Scientist: The target is an SCP2 domain-containing protein from Archaea: MSEIKLKFPTEEWMARFVDELNKNEIYKEAAKDWEGDMILVVNAGPGVEKDVAVYMDLWHGQCRNWSMLPDRNAKKAEFVIEGQFKNWIKVISGEMDPVRALLGRKLKITGNMMKILRYASASTEFAKNARRVPTEMPAP

The starting minibinder is: SEESEEEERRFILRLMRKIEELVEEEAAEEGLEELLEDFLRMVEEDPEIPEYLKEEFRDFMERKIREVREREEAQ

The predicted pose of the binder on its target:
């Protein structure tokens, strides 16, 4: 299979991620009652020249709307989840569980963490969805 | 309701397990004691968690905070 690999966190990568998420039956069941939008931020640093902010409207197991934002303040959302590129890579590769990343503050959350923690299985499958995207991984 | 309380019980048990793993993995992390205190406060302030579960969580967290404090003092 000769597939073009996409760079995280480009718009092309996110478009494929959302397409896969909306086909993901495991996520649909785990997040069937979830109602809450969020902004995901990859902080500028090694691997990413400037902050990358992505808005996602997550509702009952679907992403209904999403966009790359010019900056994190272009929209308001119930949650903001941010972290360094290296930590996001560990999460999307499956090396680090997203719930553990939040508890250990490898990813920082603004918003009601208790609500997120109650939906831990949805959070885990959301992160696992990234493995459905053919991704150009950075060198080890 | 009984269904809601059972869901909260499972949630608290899962959270305690995850915190135990965090303490083991992040043994040398600065600020771990304050992080654990923040988790205790979040559970204490959550209106959906029954008091008996808050008491169980509090006992668990006090043990973990003491463990972390003693480890830092031994270093």
């Amino acid at each position: 299979m000769s597939e073009i690999k996409l760079k995280f966190p480009t718009e092309e990568w996110m478009a494929r991620f959302v397409d896969e998420l909306n086909k993901n039956e495991i996520y649909k069941e785990a997040a069937k009652d979830w109602e809450g939008d969020m902004i995901l931020v990859v902080n500028a640093g090694p691997g990413v020249e400037k902050d990358v902010a992505v808005y996602m409207d997550l509702w009952h197991g679907q992403c209904r709307n999403w966009s790359m934002l010019p900056d994190r303040n272009a929209k308001k959302a119930e949650f903001v989840i941010e972290g360094q590129f290296k930590n996001w890579i560990k999460v999307i590769s499956g090396e680090m569980d997203p719930v553990r990343a939040l508890l250990g503050r490898k990813l920082k959350i603004t918003g009601n963490m208790m609500k997120i923690l109650r939906y831990a299985s949805a959070s885990t499958e959301f992160a696992k969805n990234a493995r459905r995207v053919p991704t150009e991984m950075p060198a080890p | 309701s009984e269904e809601s309380e059972e869901e909260e019980r499972r949630f608290i048990l899962r959270l305690m397990r995850k915190i135990e793993e965090l303490v083991e993995e992040e043994a040398a992390e600065e600020g771990l004691e304050e992080l654990l205190e923040d988790f205790l406060r979040m559970v204490e302030e959550d209106p959906e968690i029954p008091e008996y579960l808050k008491e169980e969580f509090r006992d668990f967290m006090e043990r973990k905070i003491r463990e972390v404090r003693e480890r830092e003092e031994a270093q």

Colleague: The structures are computed rather than measured, and every effect on binding is a judgment drawn from how a structure prediction model rates the interface.

Scientist: What happens if the binder takes F to I at position 39 and E to Q at position 48?

Colleague: That variant ranks higher and becomes the current lead. F39, in the binder's second helix, rests against the target's L103, which the smaller I39 only grazes. In the following loop, Q48 settles against the target's R118, which E48 hardly reaches. Elsewhere, binder E29 gains a salt bridge to target K106 and binder L35 meets target G104, while binder K18 leaves L103. The fit may improve through this wider adjustment, but neither replacement can take the credit alone.

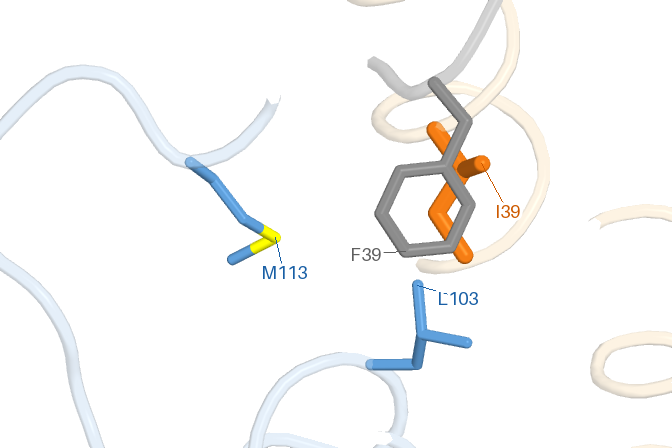
F to I at position 39 near target L103 and M113, with the old side chain gray, the new one orange and target residues blue. Here and below, any dashes link polar atoms that lie close in one sampled model; the description keeps to bonds found in a majority of the models.

Scientist: With both carried forward, what about D to L at position 38 and D to P at position 46?

Colleague: The variant is far less likely to bind, by the model, and has no reliable placement on the target. In the current lead, D38 in the second helix forms a salt bridge with the target's R105. D46, in the loop, forms one with the target's R118 and lies against its M114. Neither new side chain can pair with arginine's positive charge, and proline also restricts the backbone, so either could be responsible.

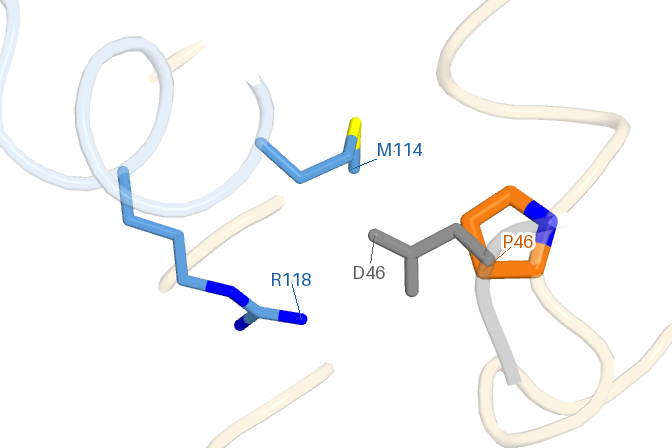
D to P at position 46, with target M114 and R118.

Scientist: And M to W at position 42, with Q to E at position 48?

Colleague: It ranks much lower. W42, in the second helix, still lies against the target's M113 and M114, as methionine does. Restoring E48 loosens the contact with target R118, and binder L35 comes away from target G104. A rigid, bulky ring may suit this patch less than flexible methionine, though the reversal at position 48 could also contribute.

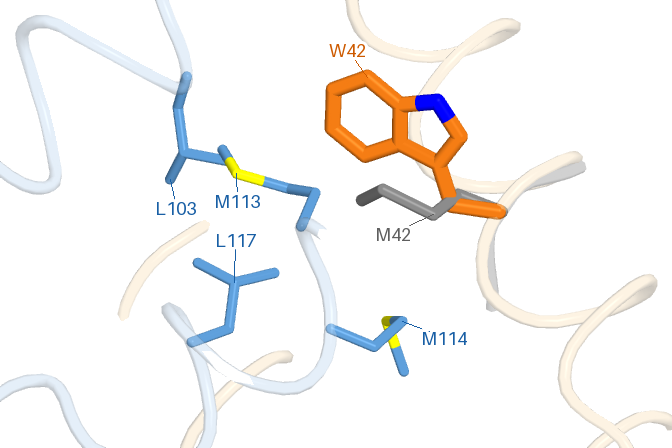
M to W at position 42, with target L103, M113, M114 and L117.

Scientist: Suppose we make L to E at position 35 and D to V at position 46.

Colleague: By the model, binding becomes much less likely. L35, in the second helix, covers the target's G104 and R105, whereas E35 keeps only R105. V46 cannot form the salt bridge to target R118 and only skims it and M114, and binder Q48 loses R118 too. I infer that the loop's hold weakens, while glutamate may be a poor cover for the backbone around glycine.

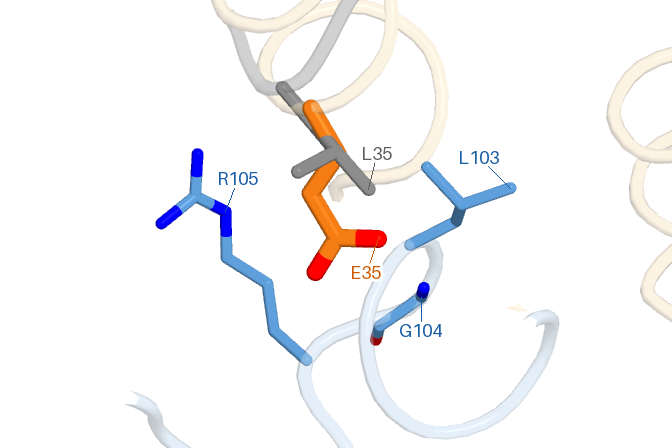
L to E at position 35, with target L103, G104 and R105.

Scientist: How about F to E at position 11 and L to Y at position 22?

Colleague: This ranks far lower, and the model cannot place it with confidence. Both positions are in the first helix. In the current lead, F11 lies across the target's M114, L117 and R118, and L22 sits against its L103. Glutamate would bring a charge to a largely greasy patch, and tyrosine might crowd the space leucine fills.

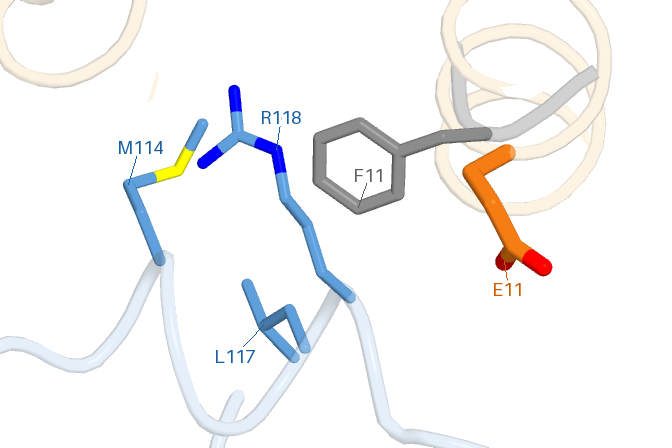
F to E at position 11, overlaid on the earlier design's pose, with target M114, L117 and R118.

Scientist: What comes of E to R at position 8 with D to Q at position 46?

Colleague: A much lower ranking, with no dependable bound arrangement. In the current lead, E8 in the first helix and D46 in the loop both form salt bridges with the target's R118. The variant puts a positive charge at one position and a neutral amide at the other, which probably leaves that arginine without the partners it favors.

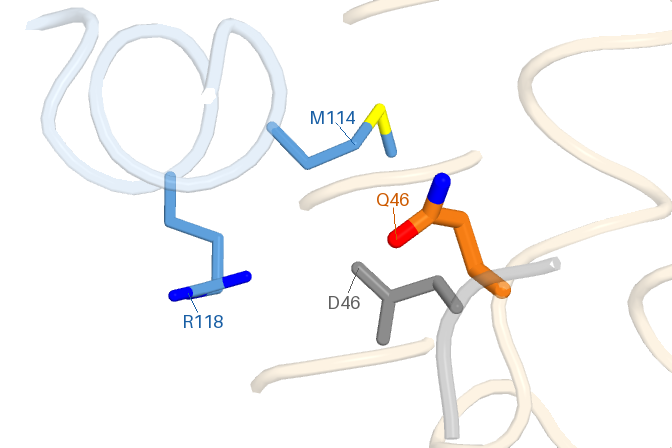
D to Q at position 46, with target M114 and R118.

Scientist: What about F to L at position 11 and I to V at position 49?

Colleague: This one is more likely to bind, by the model, and takes over as the current lead. L11 keeps the target's L117 and R118 but gives up M114. In the loop, V49 only brushes M114 and R118, just as isoleucine does. Binder R14 gains a hydrogen bond to the backbone of target L117, and binder K18 returns to target L103 as binder L22 leaves it. Leucine stays hydrophobic, unlike the earlier glutamate, and its smaller size may let the helix settle differently, although the two replacements cannot be separated.

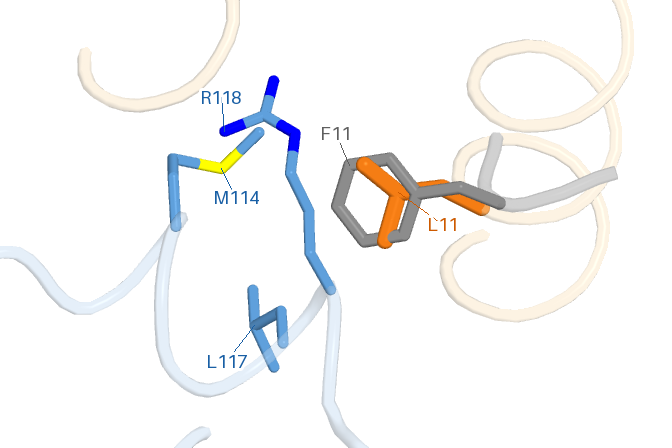
F to L at position 11, with target M114, L117 and R118.

Scientist: Keeping those, what do L to A at position 22 and E to D at position 26 do?

Colleague: They make the variant rank lower. L22 now rests on the target's R100 and G104, while alanine scarcely reaches R100. Farther along the first helix, E26 forms a salt bridge with target K106, but D26 has no lasting contact. Aspartate keeps the charge, so lost reach is a plausible explanation at both positions.

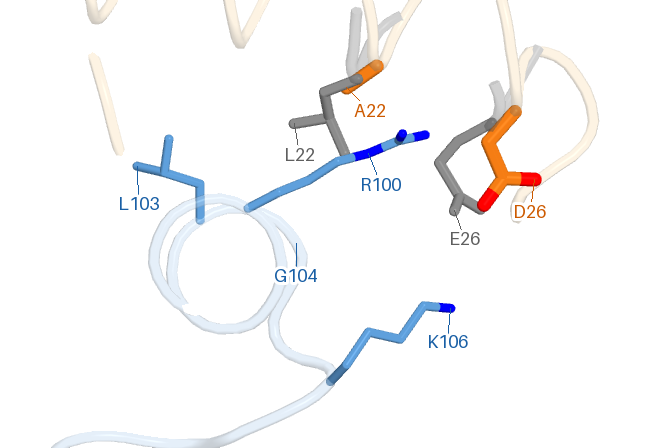
L to A at position 22 and E to D at position 26, with target R100, L103, G104 and K106.

Scientist: And K to Q at position 18 with E to D at position 21?

Colleague: The ranking is about level, so the current lead stays. K18, in the first helix, forms a salt bridge with the target's D97 and lies along its R100 and L103. Q18 keeps only L103, while D21 preserves the salt bridge that E21 makes with R100. The pairing with D97 therefore seems dispensable here.

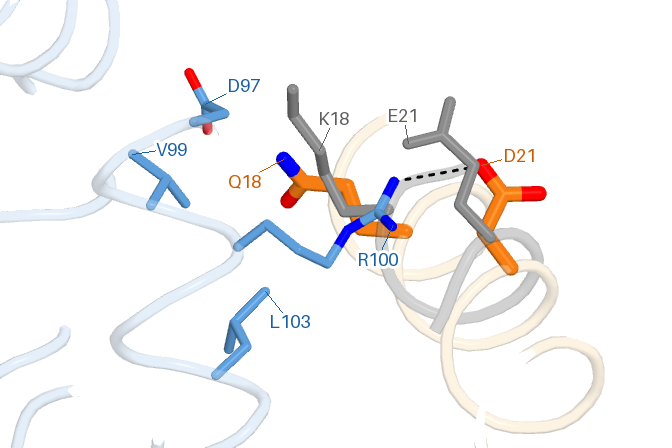
K to Q at position 18 and E to D at position 21, with target D97, V99, R100 and L103.

Scientist: What if E to D at position 21 comes with G to E at position 31?

Colleague: It is about as likely to bind as the current lead, by the model, and is not kept. Here D21 only grazes the target's R100, losing the salt bridge, while binder L15 gains contact with target L117. Position 31, in a loop, has no persistent target contact with either residue. The bridge from position 21 looks optional, perhaps because binder E25 also pairs with R100 in the current lead.

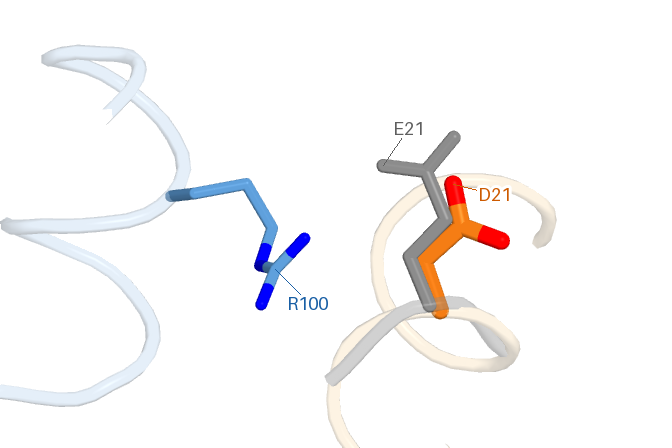
E to D at position 21, with target R100.

Scientist: How do R to A at position 9 and E to R at position 24 fare?

Colleague: They leave the ranking essentially unchanged, and the current lead stands. Both are in the first helix, and neither holds a contact with the target before or after. That probably explains why their charges can change with so little effect.

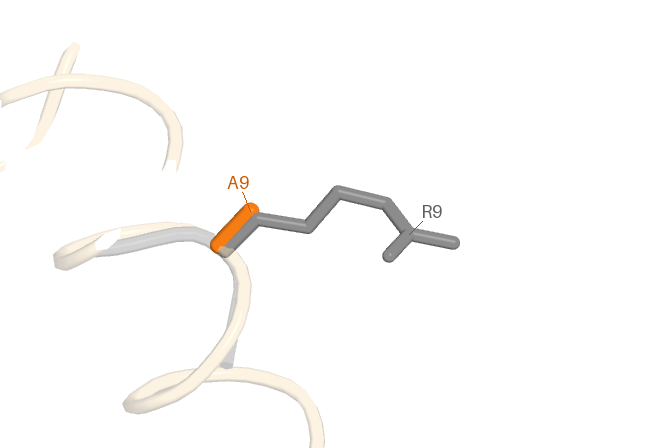
R to A at position 9, with no target residue near enough to draw.

Scientist: What about L to R at position 22 and D to T at position 46?

Colleague: The variant falls far lower in rank and has no trustworthy pose. Arginine would put a positive charge where L22 meets the target's R100 and G104, inviting repulsion. Threonine lacks the charge that D46 offers target R118. Either loss of complementarity could account for the result.

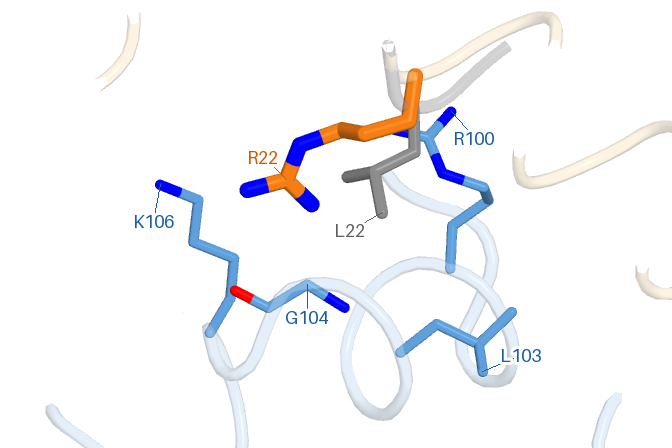
L to R at position 22, overlaid on the earlier design's pose, with target R100, L103, G104 and K106.

Scientist: And E to Q at position 8, together with D to F at position 46?

Colleague: By the model, it is far less likely to bind, and its placement is uncertain. Glutamine keeps nearly the shape of E8, but neither it nor phenylalanine can form a salt bridge with the target's R118. Rigid, branched, polar and aromatic substitutes for D46 all accompany large drops. That suggests aspartate matters, though each comes with a second replacement.

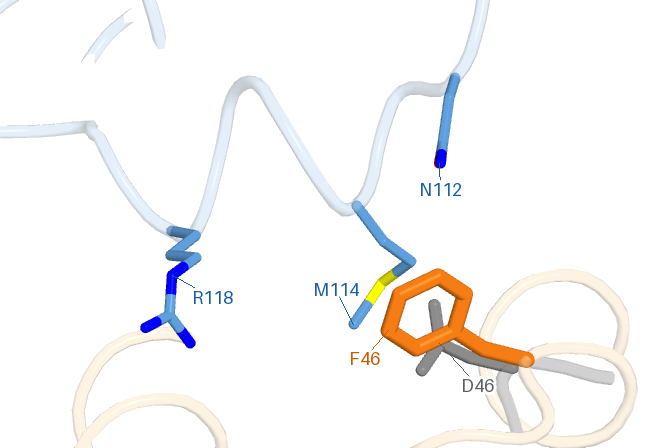
D to F at position 46, with target N112, M114 and R118.

Scientist: Consider E to L at position 21 and M to Q at position 42.

Colleague: That ranks much lower. L21 trades the salt bridge with the target's R100 for a glancing touch, and Q42 keeps target M113 but loses M114. Binder R14 also loses its hydrogen bond to target L117, although binder L15 gains contact there. Since an earlier variant tolerates losing the bridge from position 21, I suspect the polar glutamine, which is poorly matched to the target's methionines.

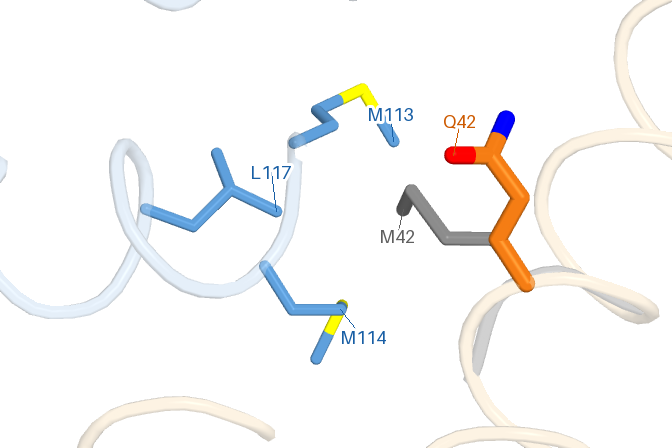
M to Q at position 42, with target M113, M114 and L117.

Scientist: What follows from E to Y at position 26 and V to Y at position 49?

Colleague: Binding is much less likely, by the model, which finds no convincing way to seat this variant. Tyrosine cannot reproduce the salt bridge from E26 to the target's K106. V49 sits just at the edge of target M114 and R118, where a large ring might disturb the loop. Without a reliable pose, both explanations are tentative.

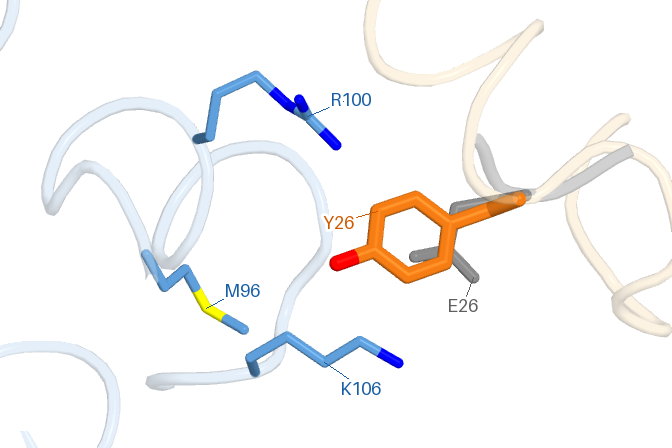
E to Y at position 26, overlaid on the earlier design's pose, with target M96, R100 and K106.

Scientist: And K to W at position 18 with E to W at position 21?

Colleague: It ranks roughly the same and does not displace the current lead. W18 spreads over the target's V99, L103, L117 and A120, and W21 lies against its R100. Both positions lose their salt bridges, as do binder E25 with target R100 and binder D38 with target R105. Binder L35 also leaves target G104. The added hydrophobic contact may simply offset those losses.

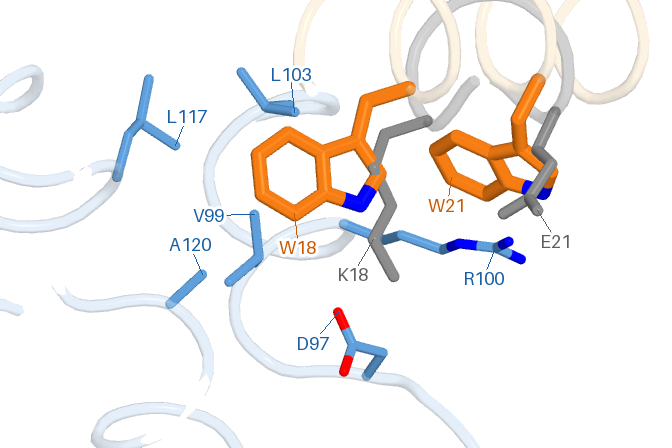
K to W at position 18 and E to W at position 21, with target D97, V99, R100, L103, L117 and A120.

Scientist: Which design is best overall?

Colleague: The one carrying F to L at position 11, F to I at position 39, E to Q at position 48 and I to V at position 49. It ranks far higher than the start, with a confidently predicted interface.

Its sequence is: SEESEEEERRLILRLMRKIEELVEEEAAEEGLEELLEDILRMVEEDPQVPEYLKEEFRDFMERKIREVREREEAQ

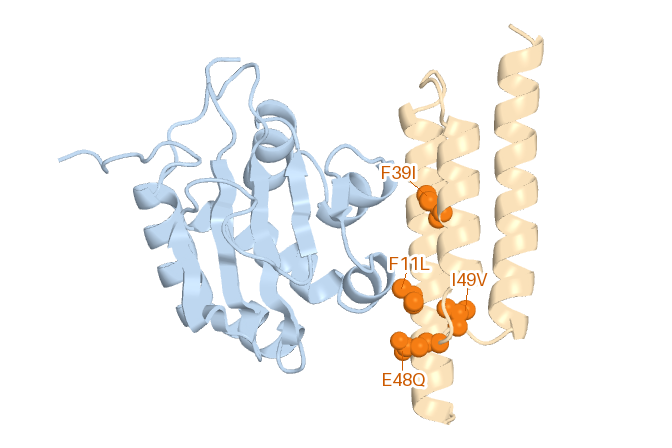
The whole final complex, with the target pale blue, the binder pale orange and side chains that differ from the start as orange spheres.

Scientist: So what does this target want from a binder?

Colleague: The predictions favor moderately sized hydrophobic side chains on its helical surface, with acidic partners for its positive charges. Binder L11 covers target L117 and R118, binder L15 meets target L103, and binder L22 and L35 flank target G104. Binder M42 lies against the target's M113 and M114, with binder V43 also on M114.

Around those, the predictions favor binder D46 and E8 pairing with target R118, with binder Q48 alongside, and binder E26 reaching target K106. Binder D38 pairs with target R105, though that bridge can be lost in a variant that holds its rank. Binder positions 18 and 21 accept varied chemistry, and the replacements at 9, 24 and 31, away from the contacts, appear neutral.

Since every variant combines replacements, the cautions for single positions are inferences. In the binder, they argue against removing the aspartate at 46, putting charge at 11, 22 or 35, shortening 22 and 26, making 42 polar, or placing large rings at 22, 42 or 49.